# Shaping a nanobody against a hemerythrin-like protein

The target is a hemerythrin-like domain-containing protein from Rhodococcus: MTTPTAHTTRPDTREMVVVHNCFRRQFAALPALVRRVPAGDTARAGEVVTFFEELATALHHHHSSEDDLLWPKLLDRAPTDAALVLRMEEQHERISELLSLARTQGAAFTADAVDGEPLAKTLTALSDALCEHLAEEERHILPMAEQFMTLAEWQEMGDRGRASIPKDRLLVFLGFILQGATPEERRMFLSEMPFAARMAWSILGRRAFRKDYRRIYRTEPAAF

The starting nanobody, numbered sequentially along its chain: QVQLVESGGGLVQAGGSLRLSCAASGSYYYAPIMGWYRQAPGKQRELVAAISSGGSTKYADSVKGRFTISRGNAKNTVYLQMNSLSVEDTAVYYCAAAFIEVPVDDIEESDYQYWGQGTQVTVSS

Here is the predicted structure of the unmutated complex.
């Protein structure tokens, strides 16, 4: 159990690592999901590509939140590290290019479900680029955020992230985030939520997550 | 970028034992399925063993009862204990990681996204 003290108000960036691990896990799984679509099964191709597009939209909003709310503050408050921040922006551009290519290839793949290999290869490159970007961000940017961001500013980024997810998908996304977390990380992440949201997760969210997970992965998620 | 590093290979006499280790490096937290494959000279790569994050295992018939796969999920490490080795076990052994969550019995070689460089195991008669 963690109790905040009155003389420490810096952001706890561990919650962002939990979200990052969700992205790593889901994007890493996509190439195999595409390759397992039976030739001609356009319904299954549609399911897999729709899941990719949902993840892509979530990742885009995650990066946009950093572009809008994090980079400008770091450039203003830590100008000697400007080159590092600009490199992060460049990595976001590269990932955006791969997302755009994957969306185009996904549209083609859903039309007839004949050849998913171009899409699978692009998703592999995207996963690799994302993992490299997230590792550098976690190593170098998150310590700067803890030093130079206020807790309120950090919370604004979290609120914007939640607001970017459709309301009927919030509990499902929470399930994907928590699935990859340790028990302590789950408690920490849930403790940042209002009581009503925690109750909704407890009662409804696990069922919603399990249903969607079965649709996407065709198996039961591990219990947590 | 995930990198898998194998260790523990070498020369061993028939009837002997060897333990292979594979450690994942990088920033990923774990892979749902990890496995060992091997390739003997002139032969196709074949499954040796696979293990899920929950501990369910799959073995090739040729190694069942002699080899044991295990994993330390906290370290993203997988091990292969090889007992009662014979000349037919001589091969390069590869560690592999898959990020798709399927039952371990349904895993296919094409599901593994990352592969190690391999470690040589040589069994002398």

All structures and outcomes here are a model's predictions, plausible but untested by experiment.

## CDR3 and the target's helices

How does changing the binder's glutamate 108 to arginine affect the bound state? It is predicted to stabilise it greatly. In CDR3, Glu108 only grazes the target's Arg36, whereas Arg108 packs against it. Their shared positive charge makes this surprising, though arginines can stack their flat ends. New contacts elsewhere, including a hydrogen bond from binder Gln113 to target Arg35, may also help. This variant becomes the baseline.

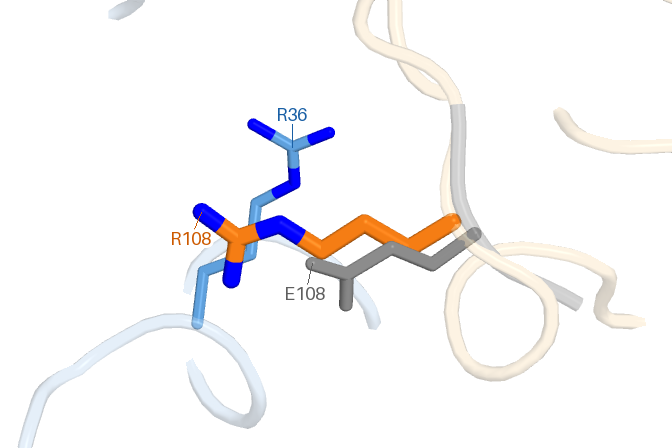
Glutamate 108 to arginine beside target Arg36, with the old side chain gray, the new one orange and the target blue. These views use one predicted model apiece and draw its polar contacts as dashes; a bond that most other predictions lack is treated as absent in the text.

What do phenylalanine 99 to tyrosine and glutamine 113 to alanine do to affinity? Together they raise predicted affinity. The ring at 99, previously against target Ala28 alone, now also meets Arg25 and Ala29. Ala113 gives up glutamine's hydrogen bonds to target Arg35 and Thr124. Broader packing may outweigh that loss, but neither substitution can take sole credit. Both carry forward.

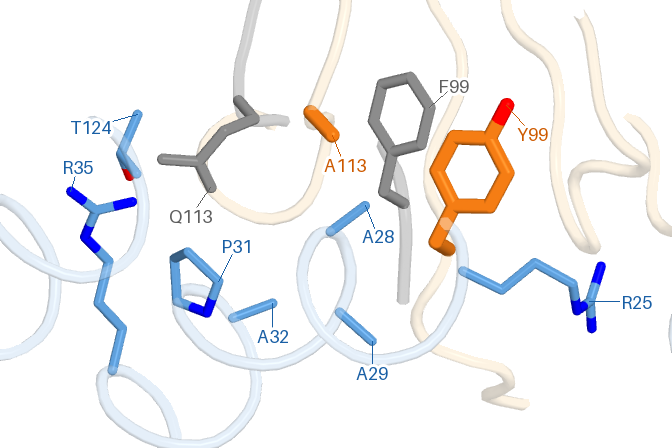
Phenylalanine 99 to tyrosine and glutamine 113 to alanine, near target Arg25, Ala28, Ala29, Arg35 and Thr124.

## CDR1, CDR3 and the target's arginines

Does the binder gain or lose affinity with serine 27 to glutamine and tyrosine 29 to glutamate, both in CDR1? It loses affinity in the model. Ser27's hydrogen bond to target Arg24 disappears. Glu29 forms a salt bridge with target Arg25, but the tyrosine covered Asn21, Arg24 and Arg25. One charge pair apparently cannot repay those losses, and the baseline stays.

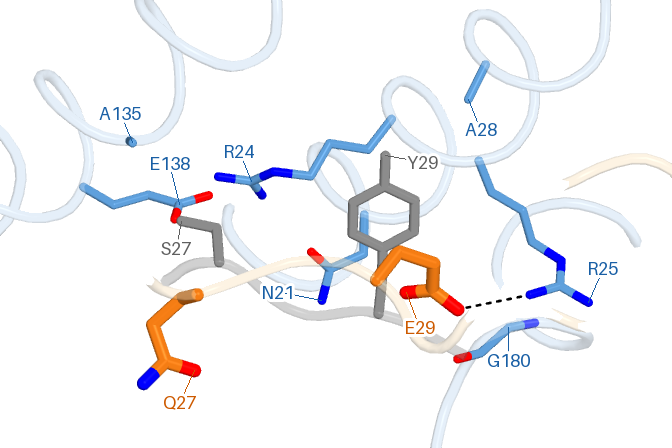
Serine 27 to glutamine and tyrosine 29 to glutamate, near target Asn21, Arg24 and Arg25.

Would tyrosine 30 to valine with aspartate 111 to isoleucine bind more weakly or more strongly? Much more weakly, the model predicts. In the baseline, Tyr30 lies against target Arg25 and makes a backbone hydrogen bond with it, while Asp111 forms a salt bridge with target Arg36. The variant has no reliable pose, so losing the ring and the charge is only a plausible explanation.

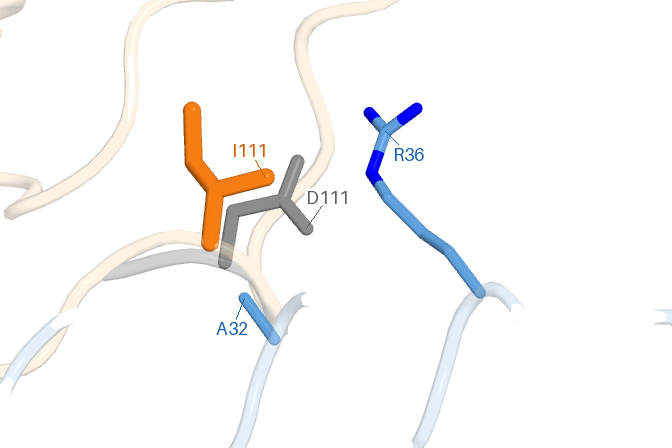
Aspartate 111 to isoleucine near target Ala32 and Arg36, with the variant laid onto the baseline's pose.

Do isoleucine 100 to glutamate and glutamate 101 to methionine make a weaker binder? Yes, predicted binding is far weaker. In CDR3, Ile100 normally sits against target Ala32, Leu33 and Tyr217, and Glu101 hydrogen-bonds to target Tyr213. Putting a charge on that hydrophobic patch while removing a polar partner is probably costly, though the model cannot place this variant with confidence.

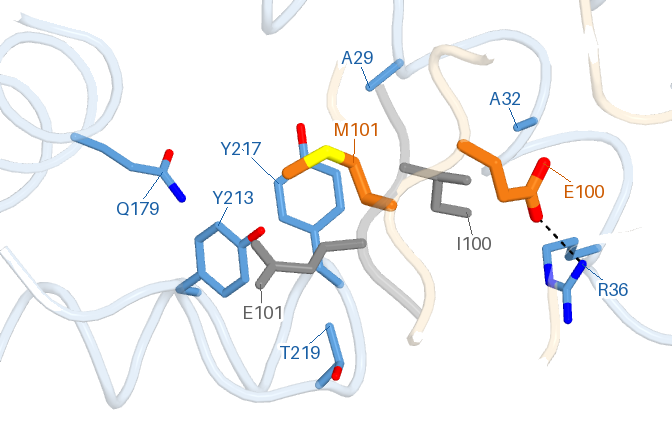
Isoleucine 100 to glutamate and glutamate 101 to methionine, with target Ala32, Tyr213, Tyr217 and Thr219.

What is the impact of serine 27 to proline and arginine 108 to lysine on the bound state? The modelled complex is destabilised. Pro27 trades a hydrogen bond to target Arg24 for contact with Ala135. Lys108 keeps the positive charge but hardly reaches target Arg36, hinting that arginine's shape matters, although the proline could equally explain the decline.

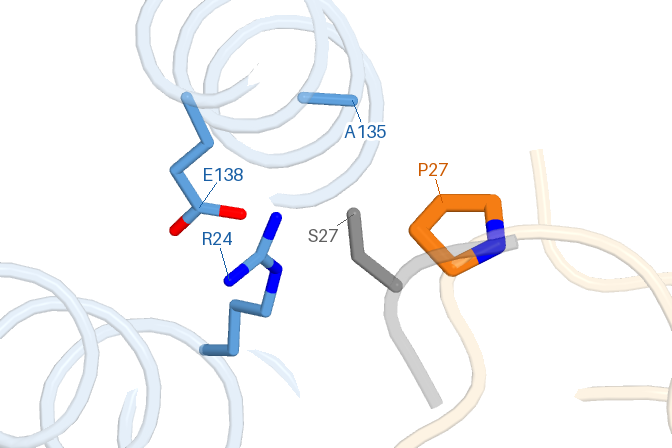
Serine 27 to proline, with target Arg24, Ala135 and Glu138.

What happens to affinity with isoleucine 100 to threonine, arginine 108 to serine and aspartate 111 to asparagine? Computed affinity falls sharply. The original CDR3 residues together hold target Ala32, Leu33, Arg36 and Tyr217. Their replacements offer less packing surface and no charge for the salt bridge, a likely cause, though no trustworthy pose emerges to confirm it.

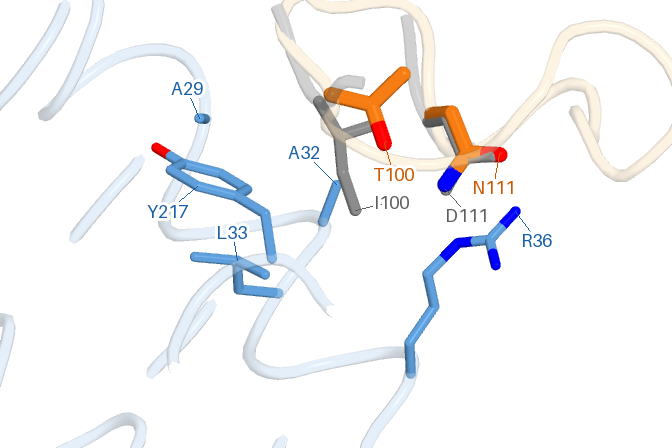
Isoleucine 100 to threonine and aspartate 111 to asparagine, laid onto the baseline's pose near target Ala32, Leu33, Arg36 and Tyr217.

## Across the binding loops

Is affinity gained or lost with tyrosine 30 to glutamate, serine 53 to valine and tyrosine 114 to asparagine? Neither: predicted affinity is about the same. Ser53 in CDR2 and Tyr114 in CDR3 only brush the target, Tyr30 rests on target Arg25, and none of the replacements makes a lasting contact. Binder Tyr28 picks up target Cys131, Glu132 and Ala135, perhaps compensating. The baseline is unchanged.

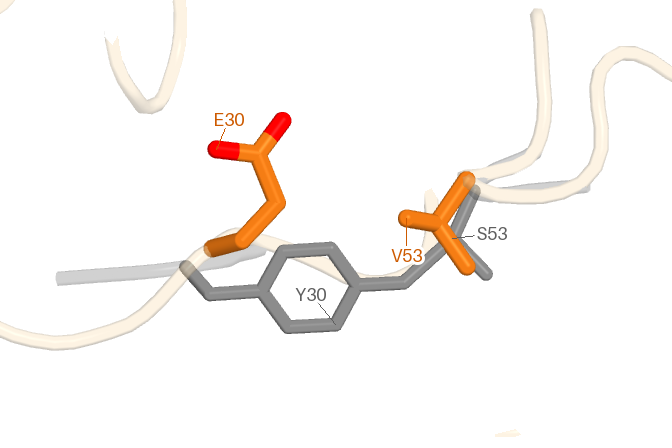
Tyrosine 30 to glutamate and serine 53 to valine, with the old binder laid onto the new pose and no target residue close enough to draw.

Would alanine 31 to serine, proline 32 to alanine and tyrosine 99 to phenylalanine weaken binding or strengthen it? They are expected to strengthen it. Ser31 reaches target Gly180, while the binder's Ala32 has no stable contact. Phe99 keeps the packing on target Arg25, Ala28 and Ala29, so the hydroxyl seems dispensable.

Nearby, binder Ser27 switches its hydrogen bonding from target Arg24 to Asn21 and Glu185, and binder Tyr28 gains contact with Asn21. Removing the proline may let CDR1 settle differently, but no variant isolates that effect. All three substitutions join the baseline.

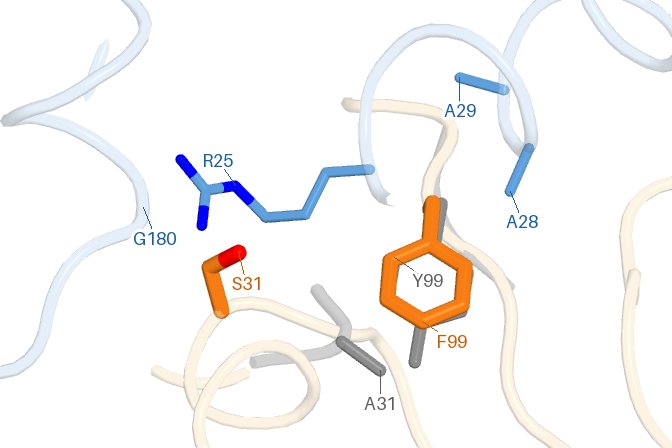
Tyrosine 99 to phenylalanine and alanine 31 to serine, with target Arg25, Ala28, Ala29 and Gly180.

Do serine 31 to alanine, arginine 108 to glutamate and alanine 113 to leucine weaken the binder? Yes, by a large predicted margin. Ala31 loses target Gly180, Glu108 still lies against target Arg36, and Leu113 meets target Pro31 and Thr124 instead of Ala28. The pose shifts and binder Ser27 loses both hydrogen bonds. Undoing two earlier substitutions may matter as much as the added bulk at 113.

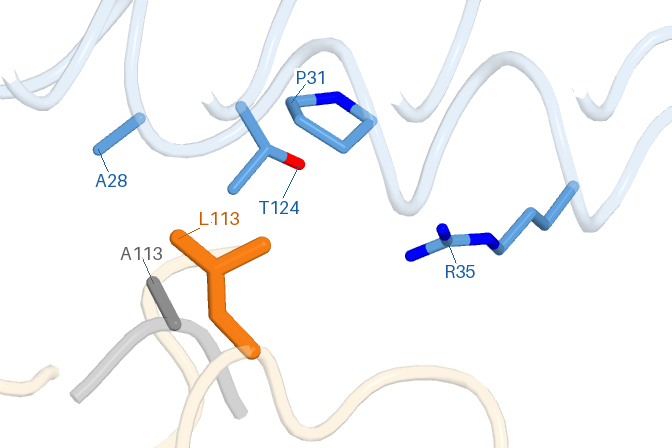
Alanine 113 to leucine, with target Ala28, Pro31, Arg35 and Thr124.

How does the bound state respond to serine 27 to tyrosine, isoleucine 107 to aspartate and alanine 113 to tyrosine? It is strongly destabilised in the model. Tyr27 packs against target Asn21 and Arg24 without serine's hydrogen bonds, while position 107 still just skims target Arg36. Tyr113 adds hydrogen bonds to target Ser127 and Asp128, yet the binder shifts and its Tyr30 leaves target Thr182 and Pro183. The larger side chains may be pushing CDR1 out of place.

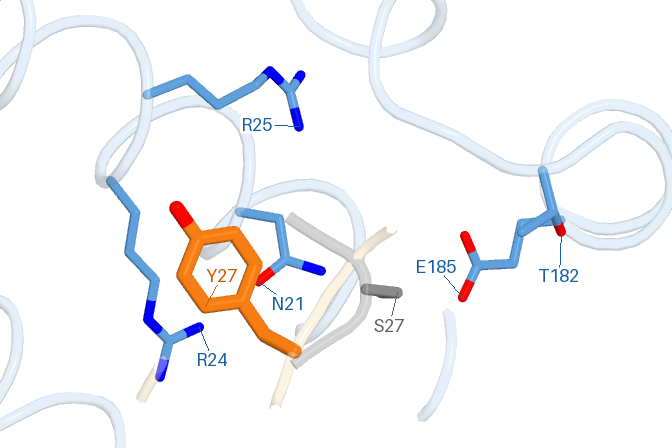
Serine 27 to tyrosine, near target Asn21, Arg24, Thr182 and Glu185.

## Around the binder's Phe99 and Tyr28

What do phenylalanine 99 to methionine and proline 103 to tryptophan do to affinity? They lower predicted affinity steeply. Met99 touches the same target residues as the ring, and Trp103 adds only a glancing contact with target Thr219. Meanwhile, CDR1 loses contacts with target Glu185, Thr182 and Pro183, suggesting that changes in one loop can disturb another.

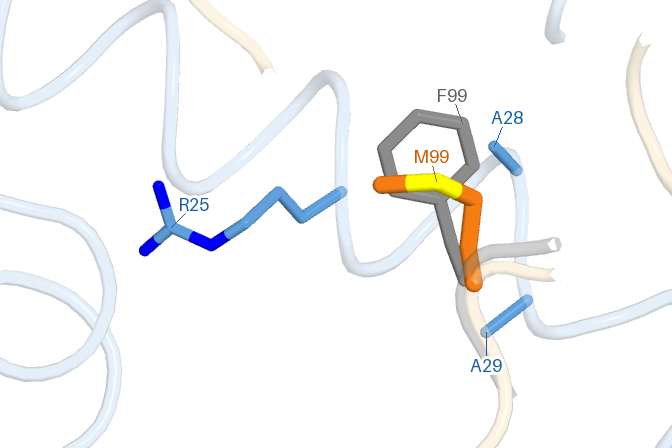
Phenylalanine 99 to methionine, with target Arg25, Ala28 and Ala29.

Does phenylalanine 99 to proline, on its own, gain or lose affinity? It is predicted to lose a great deal. Pro99 keeps target Ala28 and Ala29 but no longer reaches Arg25, and CDR1 again loses contacts with target Glu185 and Pro183. Either the missing aromatic ring or proline's constrained backbone could be responsible.

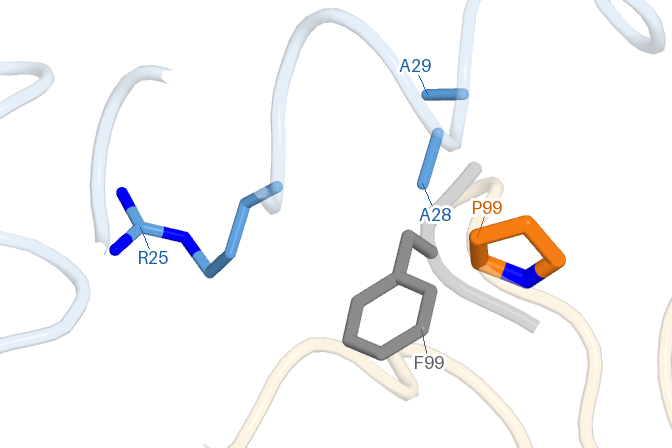
Phenylalanine 99 to proline, with target Arg25, Ala28 and Ala29.

Would the tyrosine 28 to phenylalanine variant bind more weakly than the baseline, or more strongly? Far more weakly, by prediction. Tyr28 rests on target Asn21 and Arg24, whereas Phe28 finds no consistent contact. The pose shifts, and neighbouring CDR1 residues lose target Glu185, Thr182 and Pro183. Only a hydroxyl is removed, and the contacts do not explain its importance, since no hydrogen bond is seen for it.

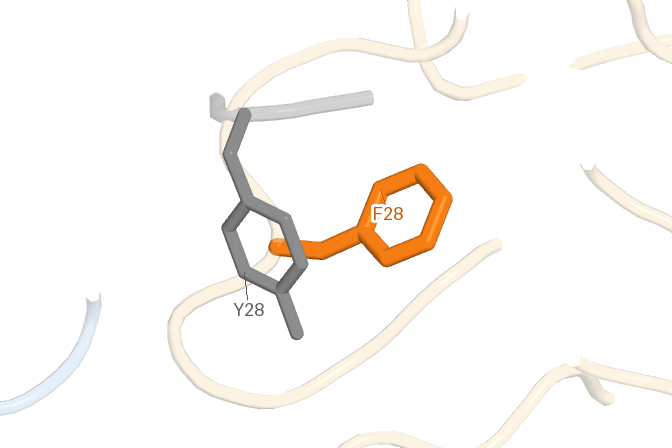
Tyrosine 28 to phenylalanine, with the old binder laid onto the new pose and no target residue close enough to draw.

Is binding weaker when tyrosine 28 to phenylalanine comes with aspartate 106 to isoleucine and aspartate 111 to proline? Yes, computed binding is much weaker than the baseline's. Phe28 again lacks a partner, target Arg36 loses its backbone hydrogen bond with Asp106 and its salt bridge with Asp111, and the binder adopts a different pose. Because Phe28 is so costly alone, the other substitutions' share is unclear.

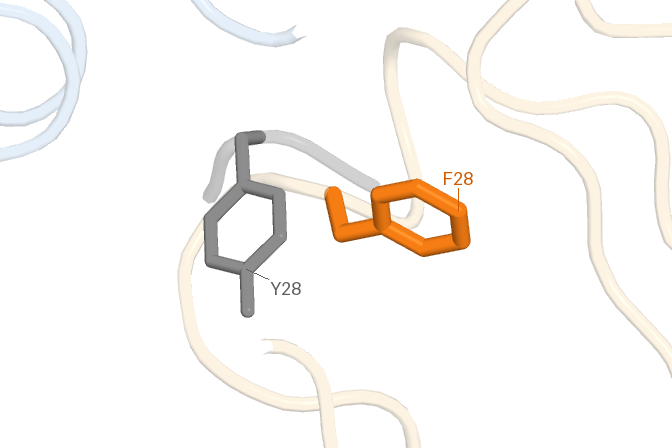
Tyrosine 28 to phenylalanine in the triple variant, with the old binder laid onto the new pose and no target residue near enough to show.

## The whole interface

The best design, predicted to bind far better than the start, carries alanine 31 to serine, proline 32 to alanine, glutamate 108 to arginine and glutamine 113 to alanine. Position 99 is back to phenylalanine.

Its sequence is: QVQLVESGGGLVQAGGSLRLSCAASGSYYYSAIMGWYRQAPGKQRELVAAISSGGSTKYADSVKGRFTISRGNAKNTVYLQMNSLSVEDTAVYYCAAAFIEVPVDDIRESDYAYWGQGTQVTVSS

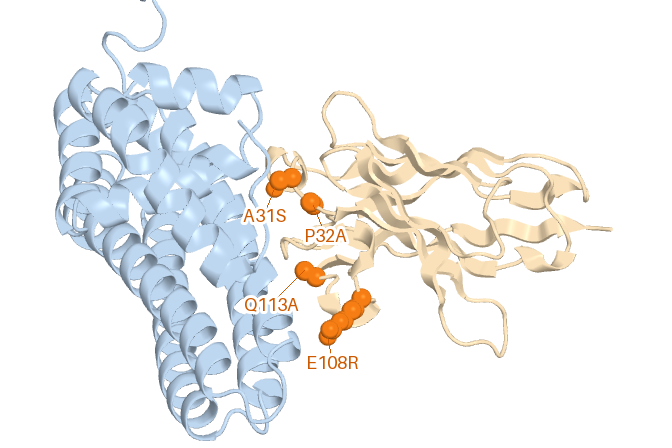
The final complex, with the target pale blue, the binder pale orange and side chains that differ from the start as orange spheres.

In CDR3, the predictions favor an aromatic ring at 99 over target Arg25, Ala28 and Ala29, hydrophobic Ile100 against target Ala32, Leu33 and Tyr217, and Glu101 hydrogen-bonded to target Tyr213. The target's Arg36 is best surrounded by Arg108's packing, Asp111's salt bridge and a backbone hydrogen bond with Asp106.

In CDR1, they favor small, polar Ser27 bonding to target Asn21 and Glu185, tyrosine at 28 against target Asn21 and Arg24, and Tyr30 and Ser31 along the target stretch from Gly180 to Pro183.

They argue most directly against phenylalanine at 28 and proline at 99. Combined substitutions also suggest avoiding bulk at 27 or 113, polar residues at 100 and loss of the charge at 111. Above all, they favor keeping both loops seated, since a new contact seldom pays when CDR1 loses its hold.